The binder covers a patch of aromatic side chains, acidic residues and exposed loop backbone on a glutaredoxin domain-containing protein from Pseudomonadota, and it also reaches the target's N-terminal helix. Every structure and outcome described here is computed, and none is measured.

Target sequence: MRVALALLLGLSSMGLTAQDFFASPQTDTPIVADDPVPAAFRERLHEPKVVLFSASWCDYCKLVQRQLDAANIAYLNLDIETDPLGKELRPLFPGGDFVPVTIIGDGVIYGADPNRIIALARQ

Starting design, an 88-residue minibinder: NIGYILSEAAKGLDDEGIEEYAEELRREFSKEELFEIAQFILMNPASREAHKVGERLLFVLKEMGMEEEVVSYLRKNGLDKLANKVAQ

The predicted pose of the binder on its target:
Amino acid sequence: MRVALALLLGLSSMGLTAQDFFASPQTDTPIVADDPVPAAFRERLHEPKVVLFSASWCDYCKLVQRQLDAANIAYLNLDIETDPLGKELRPLFPGGDFVPVTIIGDGVIYGADPNRIIALARQ
Amino acid sequence: NIGYILSEAAKGLDDEGIEEYAEELRREFSKEELFEIAQFILMNPASREAHKVGERLLFVLKEMGMEEEVVSYLRKNGLDKLANKVAQ
């Protein structure tokens, strides 16, 4: 019951609706990254502008890859399990092995948000 | 937030633990809530184990009579391989 108790406390204490989970950019709010990129990352990997941390088991990583391809946005895919750079660089960002994580220039987007990724990449 | 907490809780589970965790979630949530949880975990997996929980939840939802809804969602989001697995 530990999982059930944690879930109930989380839901109860927040009182959230579906609208509370999704802040819409339709209000002319600028498209912004979640976090800045650590300097160590760009010191180690100067190019390209767009870098995707992924894993072979991650279906939504594949969705992000397909959306970037469809938008003709150049990117480097770094598999966190098989690519030496992916293994080296993923720990510079929070969230352990959480994927996908996308670097766009000096900004980071966590999770599968292809519309926001594409918008930032085109800036 | 709750979806992140659920995803992190799967870390380190073996196959038996993944099954037990999915069953705990099934007992605690409505099928509509469970579907939202499965979608979030699959969209934001923190580990291979979290992804397996997300997939297991889709099959739990199939057993609960939601196969068409699950398959439709997966195909709309371009997850055809997973949709095919559920539809079998």

At the start, binder L42, M43 and L79 lie against target Y60, which also hydrogen-bonds to binder Y73. Binder P45, R48 and H51 gather around target W57, while binder Y4 and A46 meet target F98. Each variant is built on, and compared with, the parent sequence, meaning the best design so far.

## Variant 1

G3L+R48K appears neutral for predicted binding. Binder R48, in helix 4, rests on target W57 and forms a salt bridge with target E81. Lysine keeps the tryptophan contact but loses the bridge. In helix 1, binder L3 grazes target F22 and binder E8 comes against target F98. The bridge seems dispensable, although these gains could mask a cost. The parent sequence stays as it is.

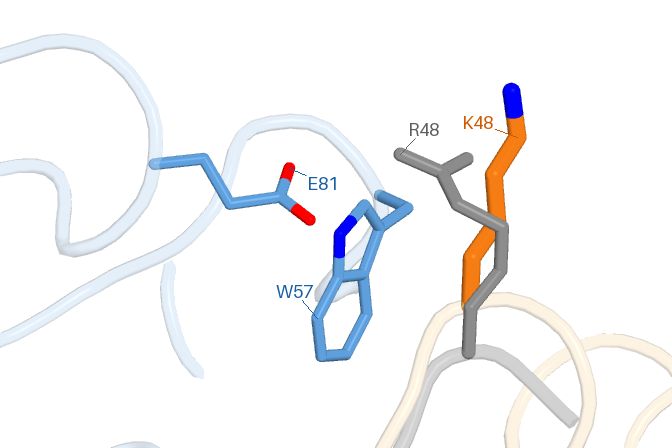
R48K is shown with the old side chain in gray, the new one in orange and target W57 and E81 in blue. Throughout, dashed lines are the polar contacts of just the one model drawn; only those that persist from model to model count as bonds in the text.

## Variant 2

In the presence of R27K+H51F+M64E, predicted binding appears greatly diminished. The variant has no reliable placement on the target. In the parent, binder R27 and M64 make no steady contact, whereas H51 lies on target W57 and hydrogen-bonds to its backbone and to target D59. Phenylalanine keeps a ring but cannot make those bonds, so it is the likeliest cause.

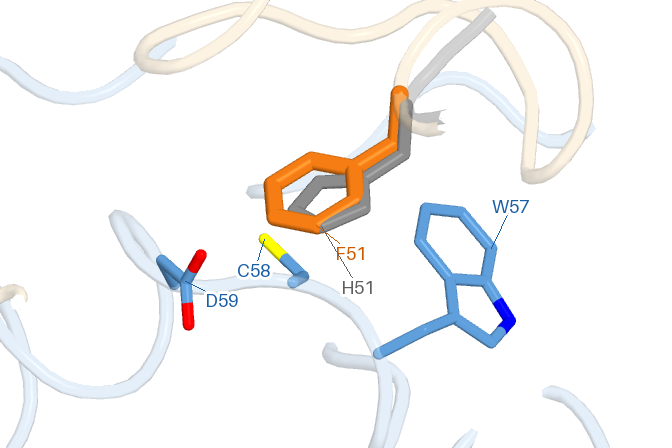
H51F is laid onto the earlier design's pose beside target W57, C58 and D59.

## Variant 3

Relative to the parent sequence, L42V+R48Q makes the predicted interaction weaker. The new binding geometry is uncertain. Valine is shorter than leucine and less suited to a helix, so binder position 42 may cover target Y60 less well. Glutamine at binder position 48 removes the positive charge near target E81, which lysine preserves. Either change could contribute.

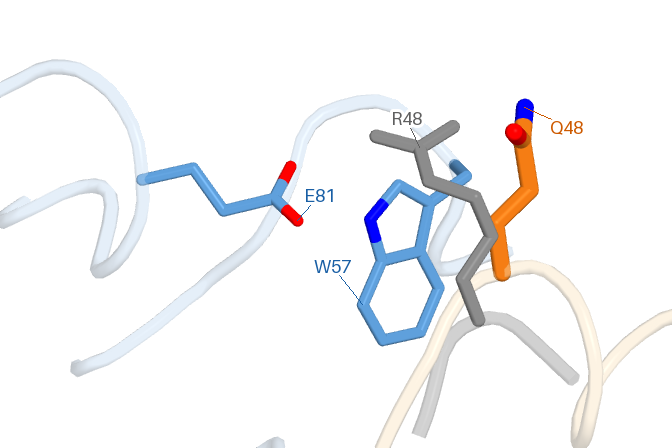
R48Q is shown with target W57 and E81.

## Variant 4

Y21F+S47F is predicted to render the binder far less potent at binding the target. No dependable complex emerges, and the old contacts explain little: binder Y21 has no steady partner, and S47 only brushes target W57. A bulky ring in place of serine might crowd the binder's interface loop.

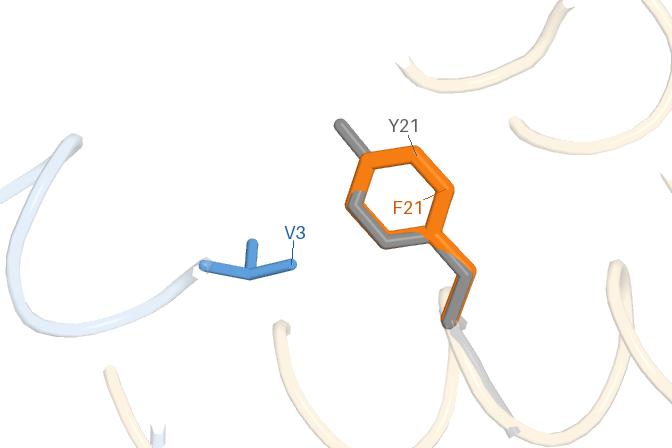
Y21F is laid onto the earlier design's pose near target V3.

## Variant 5

By the calculations, E24H+P45M appears to compromise binding. In the parent, binder E24 has no steady contact, while P45 nestles against target W57 and V99 and makes a backbone hydrogen bond with V99. Proline restricts backbone motion, so methionine may loosen this loop, though the variant's placement is too uncertain to tell.

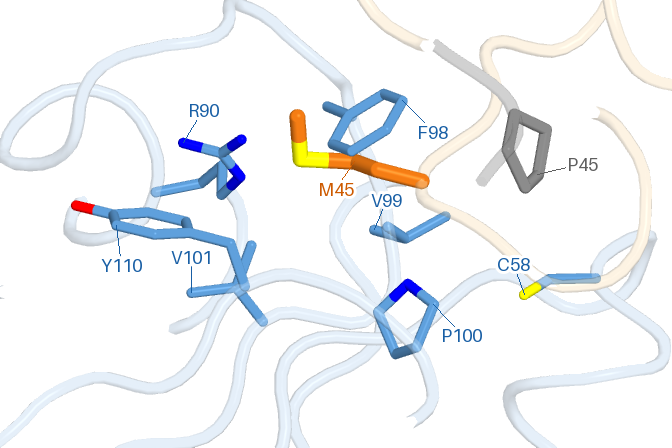
P45M is laid onto the earlier design's pose among target residues including C58, F98, V99 and P100.

## Variant 6

With E8R+M43Q+R48K present, predicted binding appears enhanced. Binder R8 lies against target F98, where E8 had no steady contact. Binder Q43 keeps methionine's contact with target Y60 while offering a polar amide, and K48 again holds target W57 without the salt bridge. Since R48K was part of a neutral pair earlier, positions 8 and 43 are the likelier sources of the gain, but neither is isolated. All three mutations enter the parent sequence.

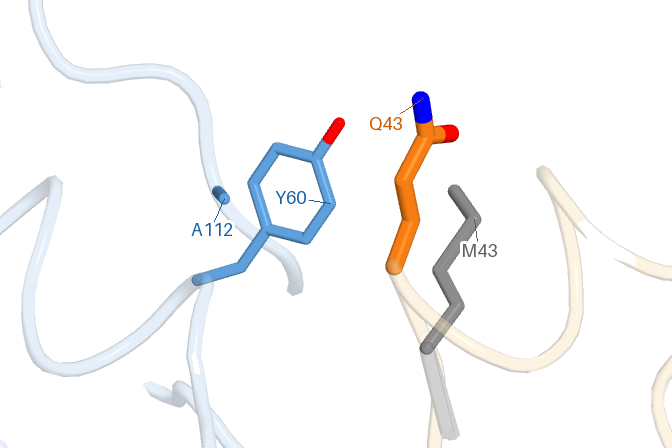
M43Q is shown with target Y60 and A112.

## Variant 7

Compared with the parent sequence, L57I+L79F makes the modelled interaction much stronger. Binder position 57 has no steady target contact before or after. At binder loop position 79, leucine touches target D59 and Y60, and phenylalanine extends that coverage to L63. The larger, flat ring plausibly fits this helical surface better, though an internal effect of I57 remains possible.

The binder also shifts. Its H51 gains a hydrogen bond to the backbone of target D59, its Y73 settles against target Y60 and its N77 meets target L63, while its G78 loses a backbone hydrogen bond to target R66. Both mutations are carried forward.

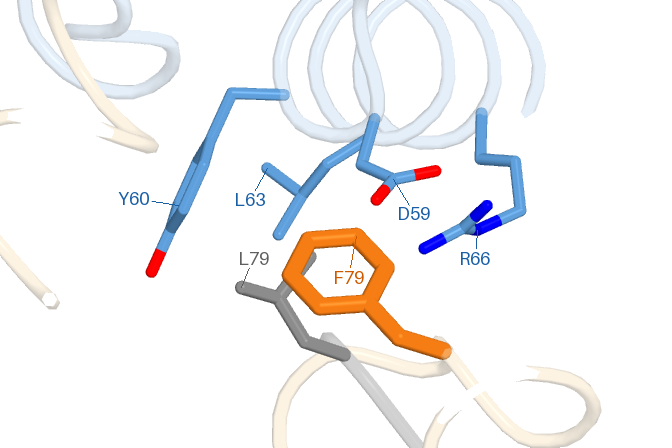
L79F is shown with target D59, Y60, L63 and R66.

## Variant 8

G3L+K85E is expected to render the binder more potent at binding the target. Neither position touches the target steadily, and binder Y73 loses its packing against target Y60, so the contacts do not explain the gain. Replacing a flexible glycine might steady helix 1. Both mutations join the parent sequence.

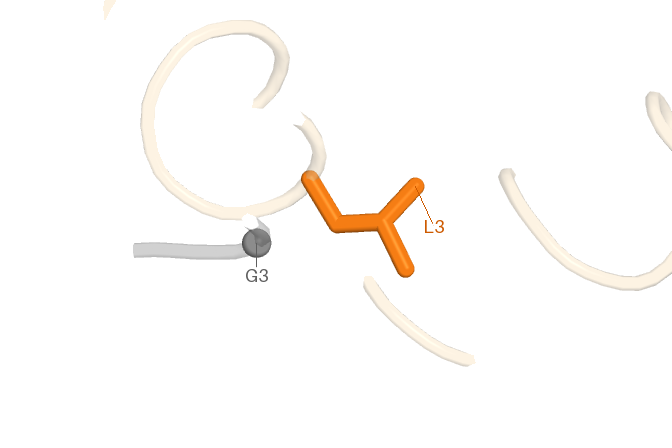
G3L is shown with no target residue close enough to be drawn.

## Variant 9

In the predictions, A9W+Q43M+H51R appears to compromise binding severely. No clear docking position is found. In the current parent, binder Q43 hydrogen-bonds to the backbone of target A112, which a methionine side chain cannot replicate. Binder H51 bonds to the backbone of target W57 and D59, a geometry that the longer arginine may miss despite its favorable charge. Tryptophan also adds bulk where binder A9 just reaches target R2.

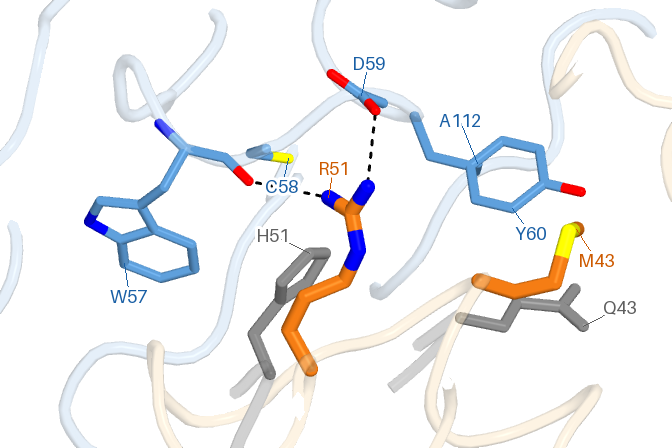
H51R and Q43M are shown with target W57, C58, D59, Y60 and A112.

## Variant 10

In the presence of K11Y+Q43A+N44D, computed binding appears sharply diminished. With no trustworthy pose, the parent's contacts are the only guide. Binder K11 forms a salt bridge with target D97, which tyrosine cannot, and alanine lacks the reach of binder Q43 toward target Y60 and A112. Binder N44 sits against target F98, where an aspartate may be costly to shield from water.

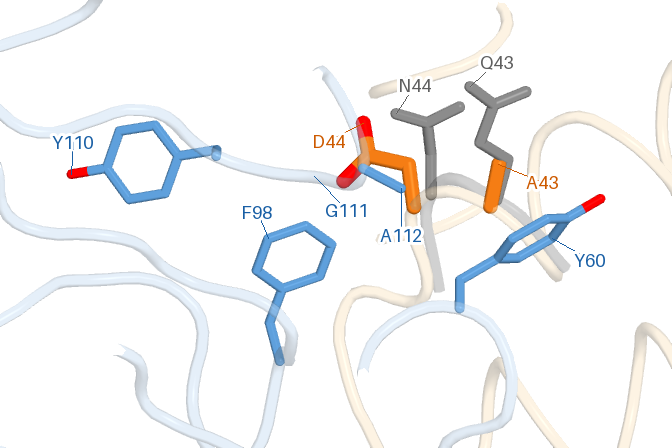
Q43A and N44D are shown with target Y60, F98, Y110, G111 and A112.

## Variant 11

Relative to the parent sequence, E28D+L42P+S47G makes the predicted interaction far weaker. Binder P42 still meets target Y60 and adds a backbone hydrogen bond with target A112. Binder G47 makes only glancing contacts, and D28 has no steady one. As the binder shifts, its S7 and P45 gain contact with target F98, but P45 leaves target W57 and H51 loses its bonds to the target backbone. Proline may distort helix 3 and glycine may slacken the loop; the new contacts apparently do not compensate.

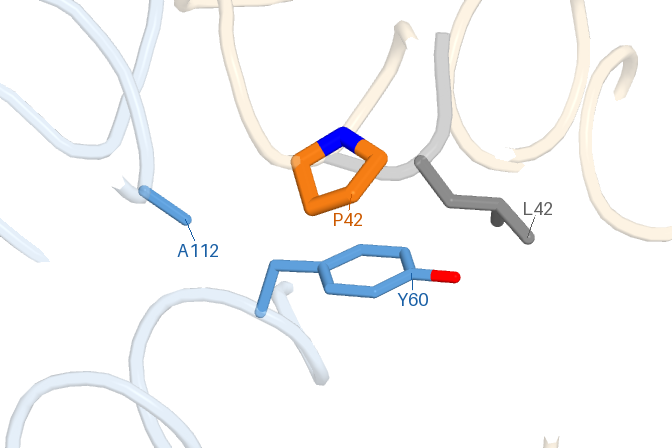
L42P is shown near target Y60 and A112, with the old binder laid onto the new pose.

## Variant 12

S47F+F79K leaves the binder with much lower predicted affinity. The complex cannot be placed reliably. Lysine might seem a match for target D59, but it gives up the ring with which binder F79 also covers target Y60 and L63. Binder S47F was part of an earlier large loss too, so either mutation could be responsible.

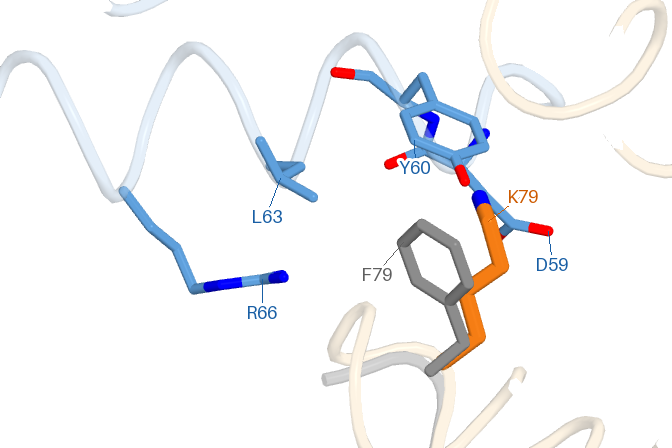
F79K is laid onto the earlier design's pose beside target D59, Y60, L63 and R66.

## Variant 13

According to the modelling, L42G+K48I appears to compromise binding heavily. The variant's orientation is unresolved. Glycine removes the binder side chain that rests on target Y60 and may destabilize helix 3. Isoleucine replaces the flexible, charged binder K48 with a branched group that may sit poorly on target W57.

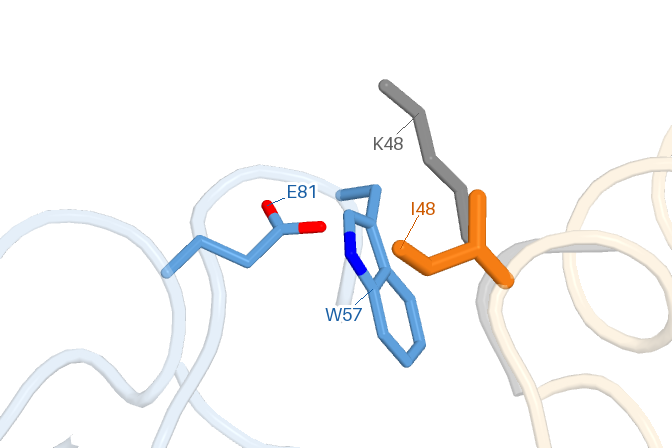
K48I is laid onto the earlier design's pose near target W57 and E81.

## Variant 14

With E24D+P45V+F79L, predicted binding appears greatly reduced. No convincing arrangement results, and each mutation alters an existing contact. Binder E24 now lies against target M1 and V3, which aspartate may be too short to reach. Valine removes the rigid ring of binder P45 beside target W57, and leucine returns binder position 79 to a side chain that previously missed target L63.

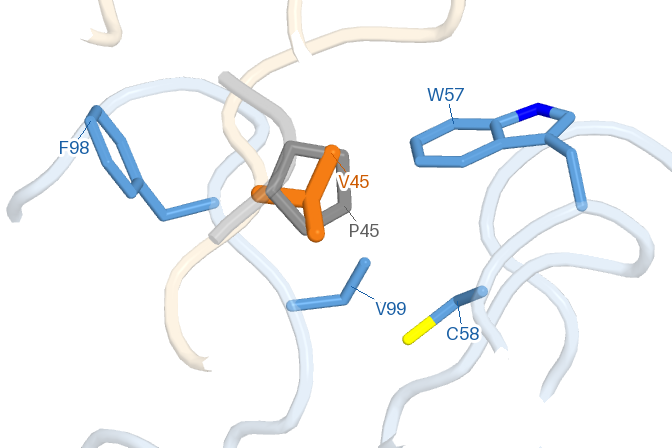
P45V is shown with target W57, C58, F98 and V99.

## Variant 15

Against the parent sequence, P45S+H51Q makes the computed interaction much weaker. Binder S45 still touches target W57 and gains a backbone hydrogen bond with target V99. Binder Q51 keeps the bonds to target D59 and leans on D59 and Y60, but no longer packs against or bonds to W57. The binder moves, gaining contacts at target F98 and A112 while its N77 loses a backbone bond to target R66. The result suggests that the histidine and proline rings supply a shape that flexible polar groups do not.

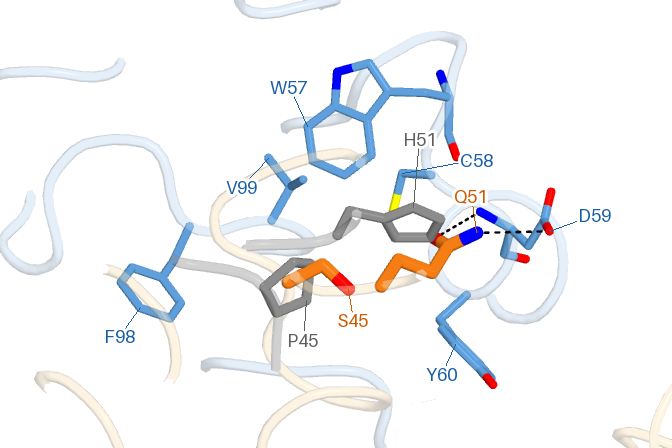
H51Q and P45S are shown with target W57, C58, D59, Y60, F98 and V99.

## Variant 16

I5E+L42V+Q43E is predicted to render the binder far less potent. Its position on the target is uncertain. Glutamate resembles binder Q43 in shape but cannot donate a hydrogen bond, and its charge may be unwelcome beside target Y60 and A112. Binder L42V again shortens a partner of Y60, and I5E puts a charge where isoleucine skims target A6 and G10.

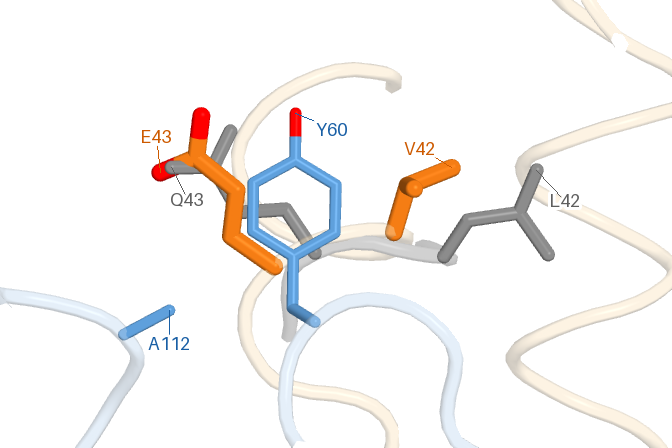
Q43E and L42V are shown with target Y60 and A112.

## Variant 17

By the calculations, E24L+Q43W+A46Y appears to compromise binding badly. No well-defined complex is obtained. Binder Q43 bonds to the backbone of target A112, and binder A46 pairs backbone to backbone with target F98. Such close approaches probably leave little room for large aromatic rings. The effect of binder L24 near target M1 and V3 cannot be separated out.

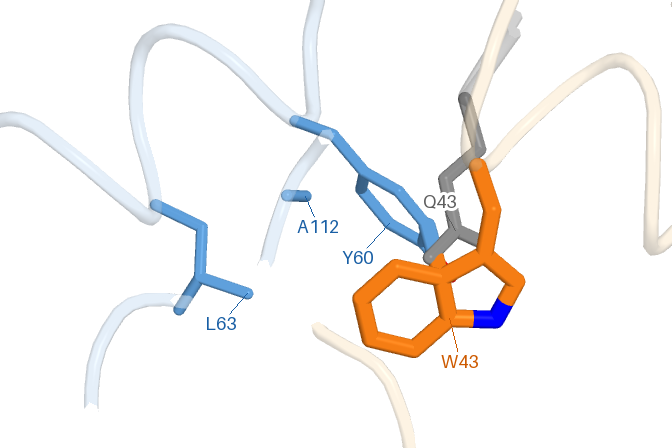
Q43W is shown with target Y60, L63 and A112.

## Variant 18

In the presence of I2E+E28S+F79L, modelled binding appears strongly diminished. Binder L79 keeps target D59 and Y60 but loses L63. Binder position 2 moves from target L7 to F21, and binder S28 grazes target L8. The shifted binder gains contacts with target F98, but its N77 lets go of target L63 and R66, and its H51 loses the bond to the backbone of target D59. This partly reverses the changes in variant 7, supporting a role for phenylalanine without isolating it.

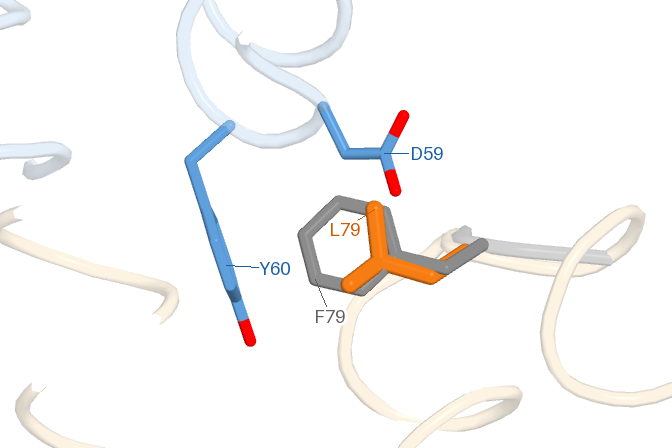
F79L is shown near target D59 and Y60, with the old binder laid onto the new pose.

## Variant 19

Relative to the parent sequence, K11E+L42V makes the predicted interaction far weaker. Although the new geometry is unreliable, reversing the charge of binder K11 would be expected to turn its attraction to target D97 into repulsion. Binder V42 may add to the loss through poorer coverage of target Y60.

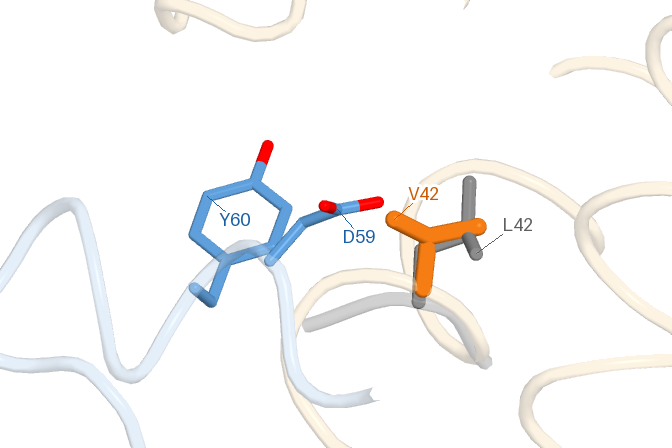
L42V is laid onto the earlier design's pose beside target D59 and Y60.

## What this target wants

The best design overall is variant 8, which carries G3L+E8R+M43Q+R48K+L57I+L79F+K85E relative to the start. It is predicted to bind far better than the starting design, and its interface is modelled with confidence.

Final sequence: NILYILSRAAKGLDDEGIEEYAEELRREFSKEELFEIAQFILQNPASKEAHKVGERILFVLKEMGMEEEVVSYLRKNGFDKLANEVAQ

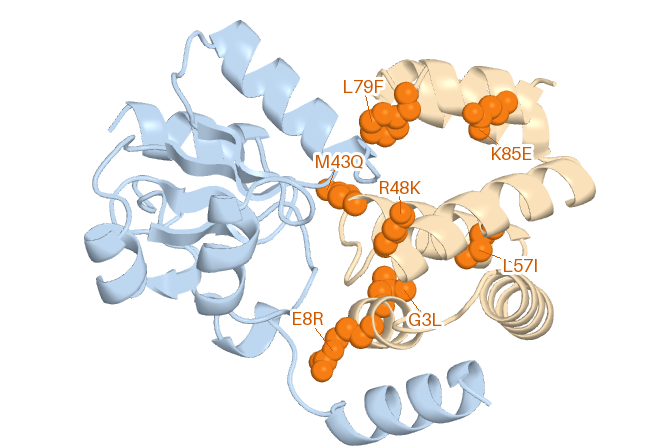
The final complex is shown with the target in pale blue, the binder in pale orange and the side chains that differ from the start as orange spheres.

The predictions favor a close fit to the target stretch from W57 to L63. Around target W57, they favor a rigid proline at binder position 45, a long, positively charged side chain at 48, and histidine at 51, whose ring combines packing with hydrogen bonds to the target backbone. Around target Y60, they favor leucine at binder position 42, a neutral glutamine at 43 that also bonds to target A112, and phenylalanine at 79 that extends to target L63. Binder Y73 and N77 support this patch but were never varied.

At the edges, the favored design pairs binder K11 with target D97, sets binder Y4, N44 and a small A46 beside target F98, and covers target V3 with binder Y21, E24 and L25. Extra contact with F98 does not rescue the predicted binding of variants that loosen the central patch.

The predictions disfavor variants with shorter or helix-breaking residues at binder position 42, bulky rings at 43, 46 or 47, negative charge at 11, 43 or 44, or replacements for P45, H51 or F79. Because every variant combines mutations, each of these preferences is an inference from the overall pattern.